Client: The target is a HepT-like domain-containing protein from Clostridia, possibly just one domain of it. The site is mostly helical, with hydrophobic and charged side chains.

The target sequence is MNSRYLTLSGRIKQEISEIKMCIERAKKAWIRAKESSDPLYLDSVALNLHDFYSGLERVFELIAENVNETKSTGGNWHQELLRQMATEIPKIRPF

The starting minibinder, 84 residues long, is MDEILEVKRDLESNGLPEDSKKFKKALKLLKKYYRKVLGDDEEVDEDIEFVEEYADDLVEMHRYVKEAAEEREEEEEEEEEEEQ

Predicted complex (target, then binder):
Amino acid sequence: MNSRYLTLSGRIKQEISEIKMCIERAKKAWIRAKESSDPLYLDSVALNLHDFYSGLERVFELIAENVNETKSTGGNWHQELLRQMATEIPKIRPF
Amino acid sequence: MDEILEVKRDLESNGLPEDSKKFKKALKLLKKYYRKVLGDDEEVDEDIEFVEEYADDLVEMHRYVKEAAEEREEEEEEEEEEEQ
Repeated sequence: MNSRYLTLSGRIKQEISEIKMCIERAKKAWIRAKESSDPLYLDSVALNLHDFYSGLERVFELIAENVNETKSTGGNWHQELLRQMATEIPKIRPF
Repeated sequence: MDEILEVKRDLESNGLPEDSKKFKKALKLLKKYYRKVLGDDEEVDEDIEFVEEYADDLVEMHRYVKEAAEEREEEEEEEEEEEQ
């Protein structure tokens, strides 16, 4: 077995660990936001939720890539479809 | 496979799901496919279950933040109109 710590497994575990920290931080900020009128706590909740969302998206991307590679699709049509969807729908920057 | 792509599209378009049911379904798919790709892993299963336990809370926090931001934007617009 490769000593690289199963590159894909290690990446996914690390991303999930970071997601768990984002949840904990958001929950702490949310409790304080509900007890206070200070908008800084709401901003902290929003920031941690954004980081959570970004991490979750990365996890789904990692899984999608691994499912395609493990199933060994002979035609590569699935990978081509995914590539077209990613490039034909330009990312719209959020507000 | 189509289900994973649907989840990815939702995240790219909307960010965090506003629907707790859809969010929990996405996490179940993550767990199912992780097992198929990497095999059983109790640590990963426990971590995903942790996230599932917070799914309702995360949706509630997201709604609260969005509603508060929208309310502040409405108040700012009203103040600008009154200053005219």

Consultant: Every structure and binding effect here is a prediction from computer-generated interfaces, not a measurement. Each design is compared with its parent, the best design so far.

Client: Does K8H in the binder improve binding to the target?

Consultant: No, it's predicted to be roughly neutral, so the parent stays. In the binder's first helix, K8 rests against target E61, while histidine finds no stable partner. That contact appears dispensable.

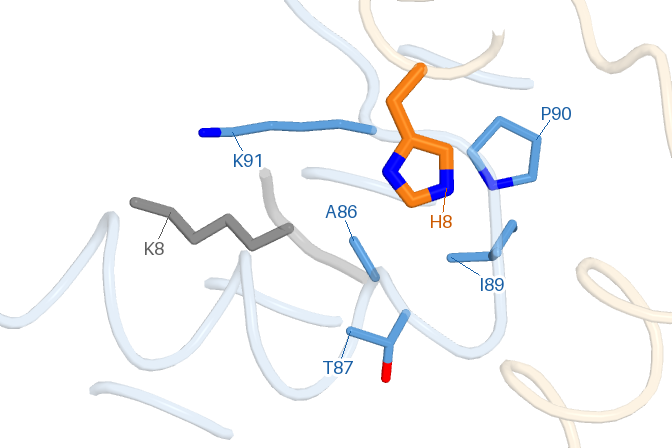
K8H with target T87, I89 and K91, the old binder overlaid on the new pose: old side chain gray, new orange, target residues blue. Throughout, dashed lines are the polar contacts of just the one model drawn; the text goes by what most predictions agree on, which may be fewer bonds.

Client: Do Y34P, V44G and R72M improve binding, or are they a liability?

Consultant: They're a predicted liability and are dropped. In the parent, Y34 hydrogen-bonds to target S9 and touches I12, V44 meets target K13, and R72 grazes target P39 and D43. The mutant can't be placed reliably. Proline and glycine may destabilize the second and third helices, though their effects aren't separated.

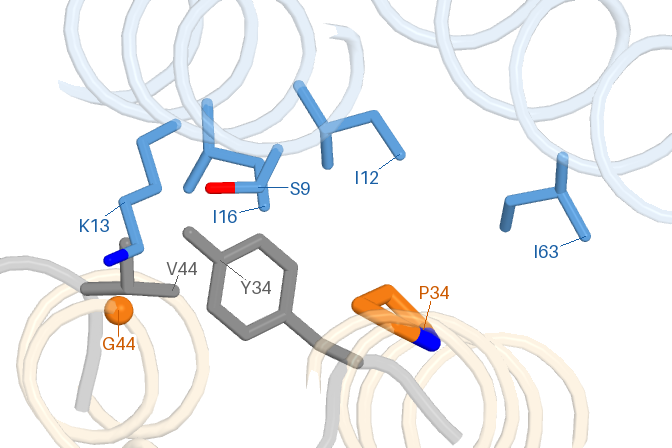
Y34P and V44G with target S9, I12 and K13.

Client: Consider V37H. Does it raise, lower, or preserve binding?

Consultant: It preserves predicted binding and isn't kept. V37, in the second helix, only brushes target N66, V67 and T70. Histidine settles against V67, but the binder shifts and its L38 leaves target S9, perhaps an even trade.

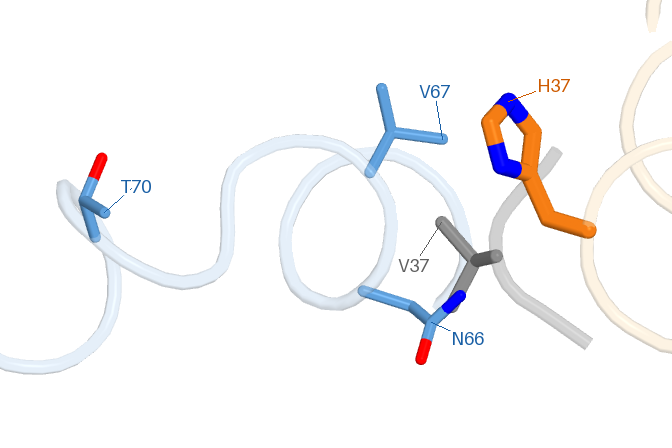
V37H with target N66, V67 and T70.

Client: Does L58K reduce the binder's affinity?

Consultant: Yes, modelled affinity seems to decrease, so leucine stays. From the third helix, L58 lies against target I23 and F52. Lysine keeps F52 but swaps I23 for Y53. Putting a charge on this hydrophobic patch is probably costly.

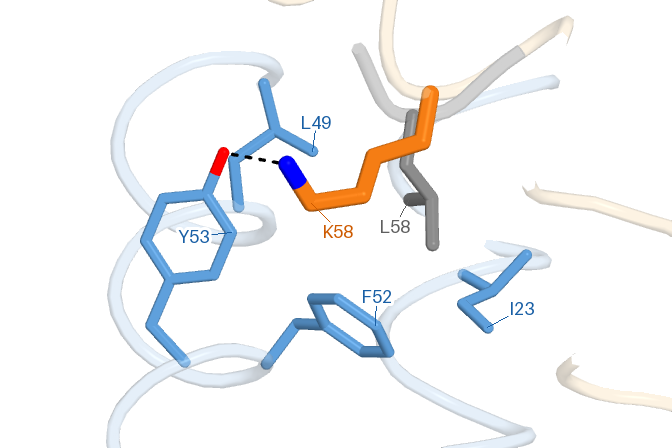
L58K with target I23, F52 and Y53.

Client: Do L11V, Y33N and A68I improve binding?

Consultant: No, they're computed to be roughly neutral, and the parent stands. The binder moves, and valine loses L11's contacts with target Y53, L56 and F60. Binder N33 and I68 sit closer to target V67 and L42 respectively, which may compensate.

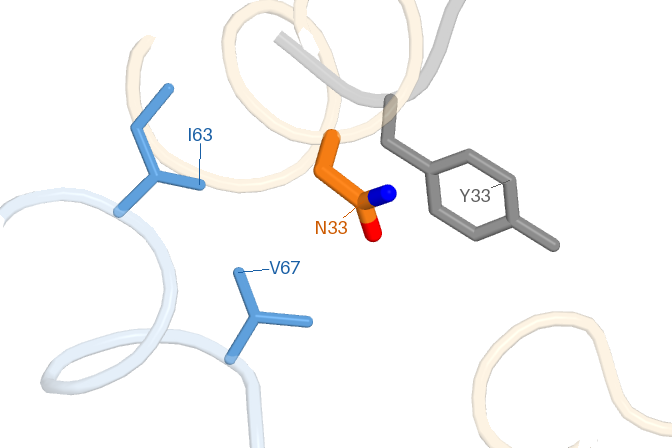
Y33N with target I63 and V67, the old binder overlaid on the new pose.

Client: Are Y34Q, V37S and Y64L an improvement or a liability?

Consultant: A large predicted liability, so they're discarded. The parent's Y34 engages target S9 and I12, its V37 skims the surface around target V67, and its Y64 meets target L42. No dependable bound arrangement emerges for the mutant. Both designs replacing Y34 share that problem, suggesting the tyrosine matters, though neither isolates it.

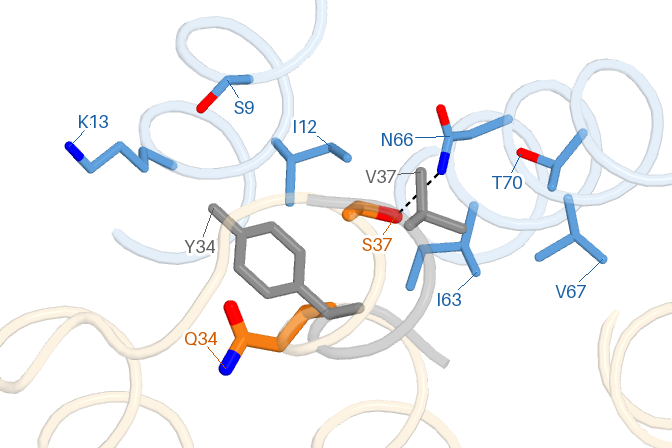
Y34Q and V37S with target S9, I12, N66 and V67.

Client: Does R9K raise, lower, or preserve binding?

Consultant: It's expected to preserve it, and the parent is unchanged. This first-helix swap keeps the positive charge, and neither side chain holds on to the target.

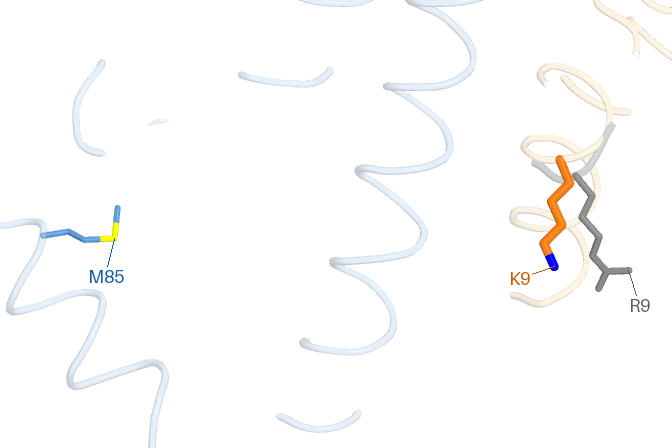
R9K with target M85.

Client: Do L5Y, E43D and L58P reduce affinity?

Consultant: Yes, predicted affinity seems to fall, and they're dropped. Binder position 5 has no lasting contact either way. The shorter D43 loses E43's salt bridge to target K13. P58 still reaches target I23 and F52 and adds Y53, but proline may distort the third helix. Either change could contribute.

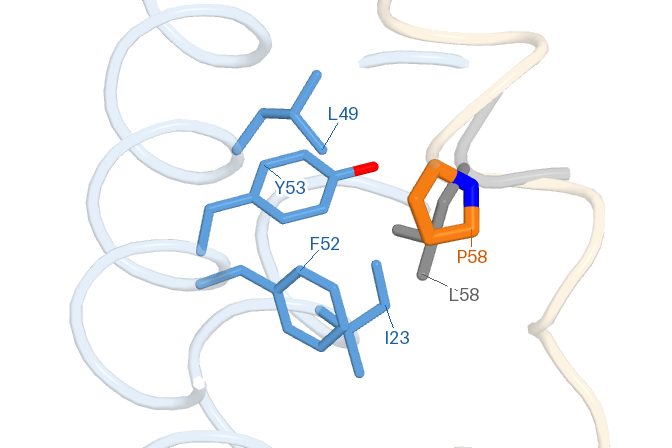
L58P with target I23, F52 and Y53.

Client: Do V7F, E60F and V65F improve binding?

Consultant: No, they're roughly neutral in the prediction and aren't kept. Binder F65 adds target L42 and L49 to valine's V45 and A46, and binder position 60 stays on target W30. Position 7, however, loses target F60. More aromatic bulk brings no apparent net gain.

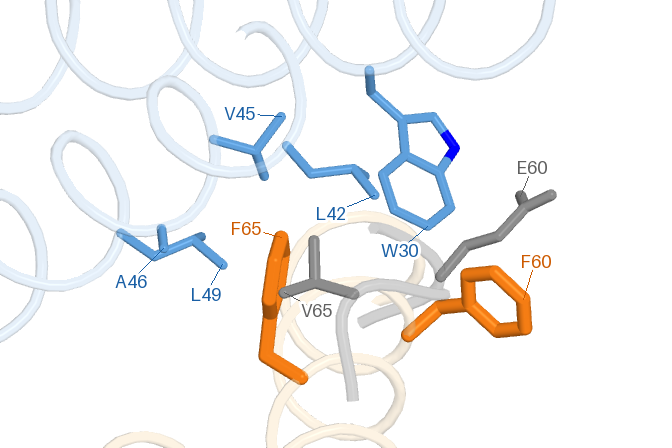
V65F and E60F with target W30, L42, V45 and L49.

Client: Does E60K improve binding, or is it a liability?

Consultant: Neither; it's modelled as neutral, so glutamate stays. Lysine gives up glutamate's contact with target W30, suggesting this third-helix position contributes little.

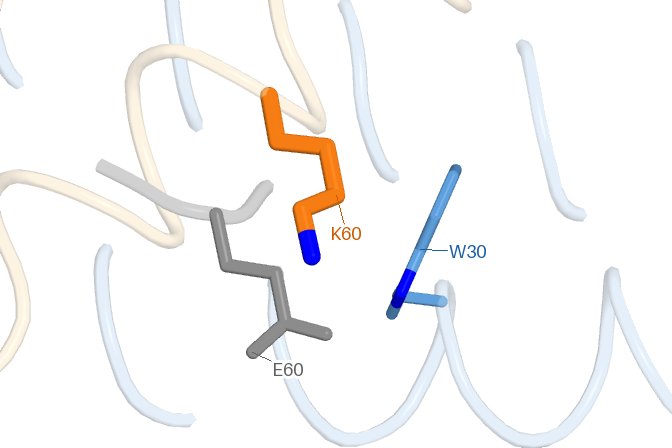
E60K with target W30.

Client: Consider F23L. Does it raise, lower, or preserve binding?

Consultant: It raises predicted binding, and this design becomes the parent. Both side chains reach target F52 from the second helix. With leucine, binder A26 also meets target F60, and binder H62 meets target L49. The smaller hydrophobic residue may let the helices seat more closely.

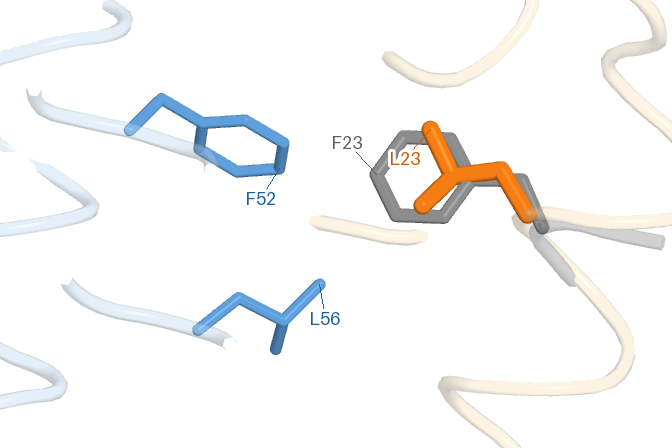
F23L with target F52 and L56.

Client: Do L23Q, Y33M and E43W reduce affinity?

Consultant: Yes, computed affinity seems to decrease, so the parent stays. In a shifted pose, M33 and W43 make firmer contact with target I63 and K13 respectively, but Q23 only grazes target F52. A polar amide probably suits that ring less than leucine, although the mutations aren't separated.

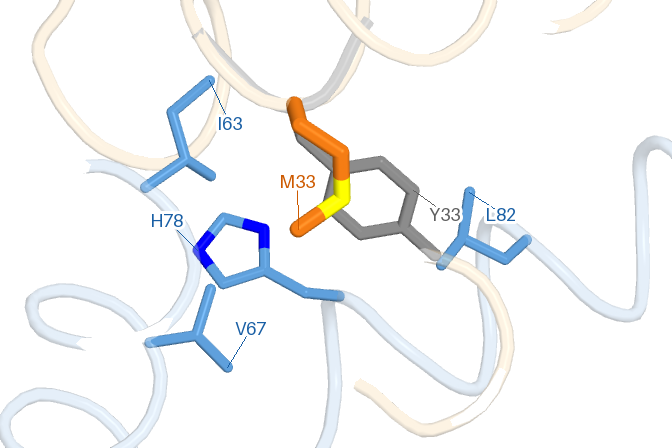
Y33M with target I63 and V67, the old binder overlaid on the new pose.

Client: Do K8L, L38Y and L58K improve binding?

Consultant: No, they make predicted binding worse and are dropped. As the binder moves, position 8 trades target E61 for F60 and W77, and position 38 keeps target S9 but loses target L8. K58 hydrogen-bonds to target Y53, abandoning I23, L49 and F52. Since L58K is unfavorable alone, it likely contributes.

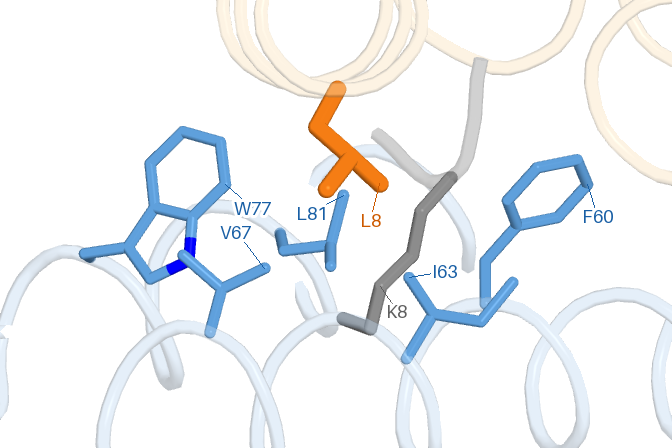
K8L with target F60 and W77, the old binder overlaid on the new pose.

Client: Do L11W, E12Y and M61V help, or are they a liability?

Consultant: They're a modelled liability and aren't kept. The pose changes, and Y12 meets target H50 and Y53, removing E12's like-charge pairing with target E57. But W11 merely brushes target F60, losing L56 and E57, and V61 keeps target W30 without methionine's reach to A26, K27 and V45. Lost packing may outweigh the electrostatic relief.

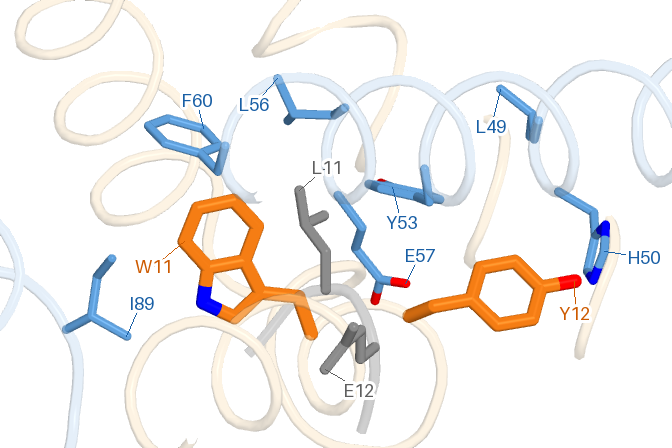
L11W and E12Y with target H50, Y53, E57 and F60, the old binder overlaid on the new pose.

Client: Consider E3P, V7A and Y54Q. Do they raise, lower, or preserve binding?

Consultant: They raise it in the prediction, giving a new parent. Position 3 still has no regular partner, and Q54 retains tyrosine's contact with target I23 and hydrogen bond to K27. The binder repositions: its residues 4 and 7 leave target F60 for L42 and A46 respectively, and its D10 meets target H50. Reseating the first helix may explain the gain, but no single mutation can be credited.

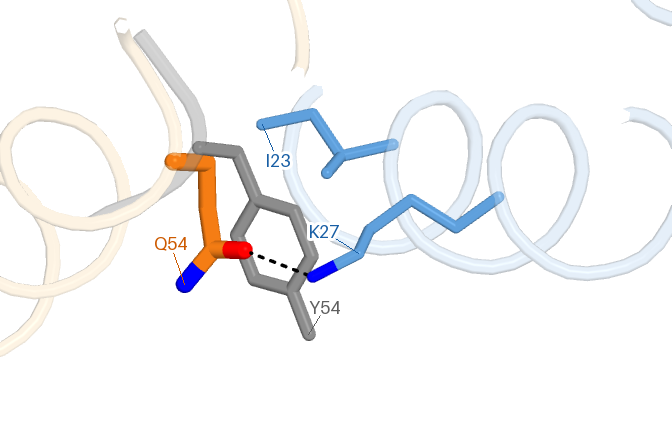
Y54Q with target I23 and K27, the old binder overlaid on the new pose.

Client: Do D10Y, K32E and Y33L reduce affinity?

Consultant: No, predicted affinity seems steady, and the parent stands. Position 10 exchanges hydrogen bonding with target H50 for S54 and E57, and position 32 loses a faint touch on target Q84. L33 keeps target L81 and M85 and trades V67 for F60 and I63, but lacks tyrosine's hydrogen bond to the M85 backbone. These exchanges may cancel.

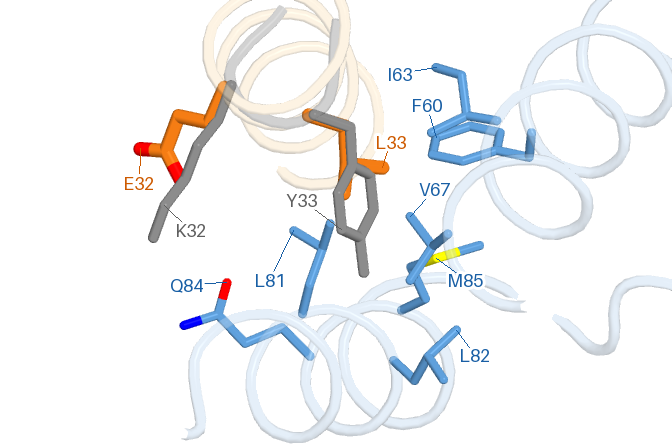
Y33L and K32E with target F60, I63, Q84 and M85.

Client: Do A26R, L58I and Y64E improve binding?

Consultant: Yes, they're predicted to, and all carry forward. R26 has less contact with target F60 than alanine, while I58 stays on target I23 and F52. E64 gives up tyrosine's contacts with target A33, K34 and L42 but hydrogen-bonds to W30, whose ring NH suits a carboxylate. Elsewhere, binder K32 gains a salt bridge to target E88, and binder Y33 and Y34 reach target I89 and I16. Any of these gains could contribute.

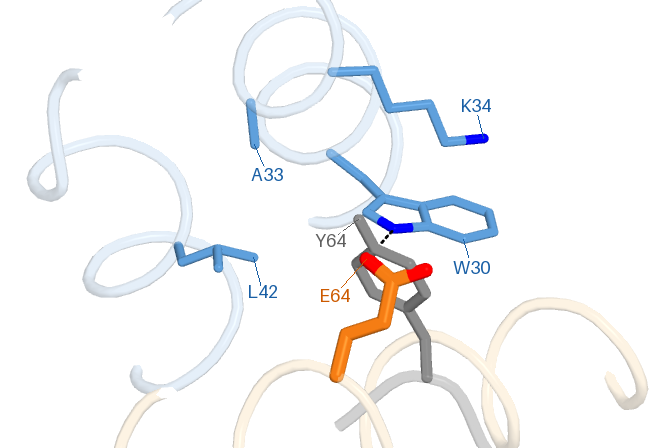
Y64E with target W30, A33, K34 and L42.

Client: Are L16V, I58Q and V65F an improvement or a liability?

Consultant: A computed liability, so they're dropped. Shortening the binder's loop residue L16 loses target Y53, and F65 keeps target A46 but not V45. Q58 still touches target I23 and F52, but with a polar group. Poorer hydrophobic packing is a plausible shared cause.

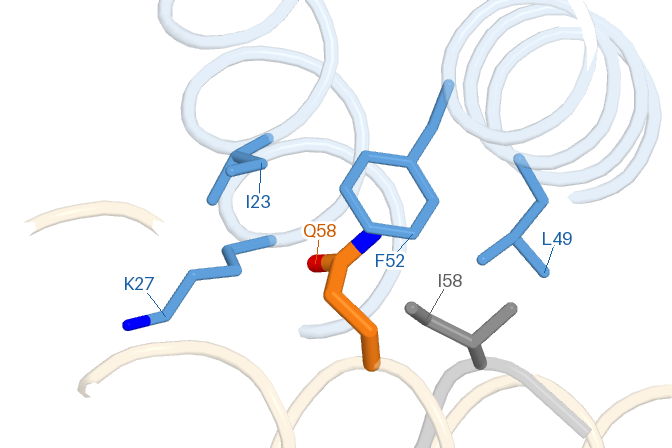
I58Q with target I23 and F52.

Client: Do L5F, E6D and D41E raise, lower, or preserve binding?

Consultant: They preserve modelled binding and aren't adopted. Binder positions 5 and 6 make no persistent contact before or after, and E41, in a loop, keeps aspartate's salt bridge to target K13.

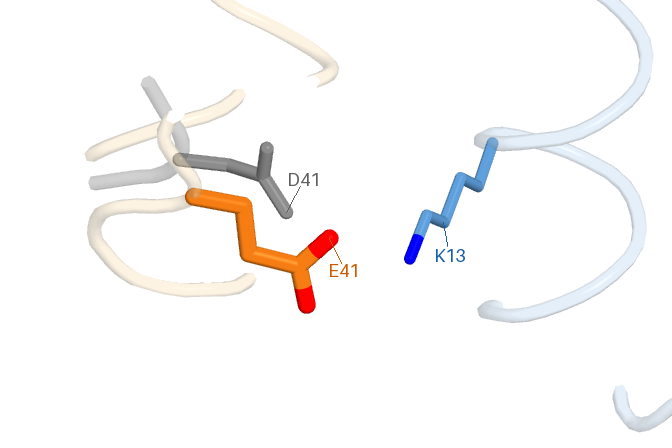
D41E with target K13.

Client: Which design is best overall?

Consultant: The one carrying E3P, V7A, F23L, A26R, Y54Q, L58I and Y64E. It's predicted to bind far better than the start, with a confidently modelled interface.

Its sequence is MDPILEAKRDLESNGLPEDSKKLKKRLKLLKKYYRKVLGDDEEVDEDIEFVEEQADDIVEMHREVKEAAEEREEEEEEEEEEEQ

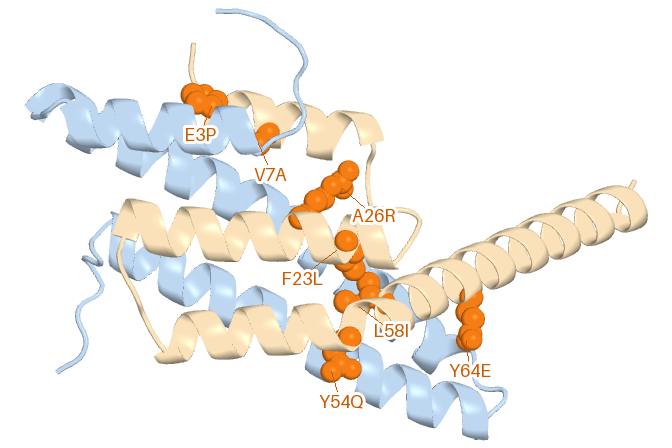
The final complex, target pale blue and binder pale orange, with side chains that differ from the start as orange spheres.

Client: What does this target want from a binder?

Consultant: The predictions favor a hydrophobic center supplied mainly by the second and third helices. Binder L23, V51 and I58 gather on target F52, binder L30 covers target V59 and F60, and binder M61 spans target A26, W30, V45 and L49. The clearest evidence is for leucine over phenylalanine at 23 and a nonpolar residue, such as leucine or isoleucine, at 58. Tyrosine at 34, against target I12 and I16, also looks worth keeping.

Around that center, the favored design has complementary polar groups. Its acidic D41 and E43 pair with target K13, its D47 with target K20, and its D57 with target K27. Its K32 and R72 meet target E88 and D43, while its Q54 and E64 hydrogen-bond to target K27 and W30.

The predictions argue against lysine at binder position 58. Less certainly, since these come with other mutations, they also argue against glutamine at 23 or 58, replacing Y34, shortening M61, and placing proline or glycine within the second and third helices.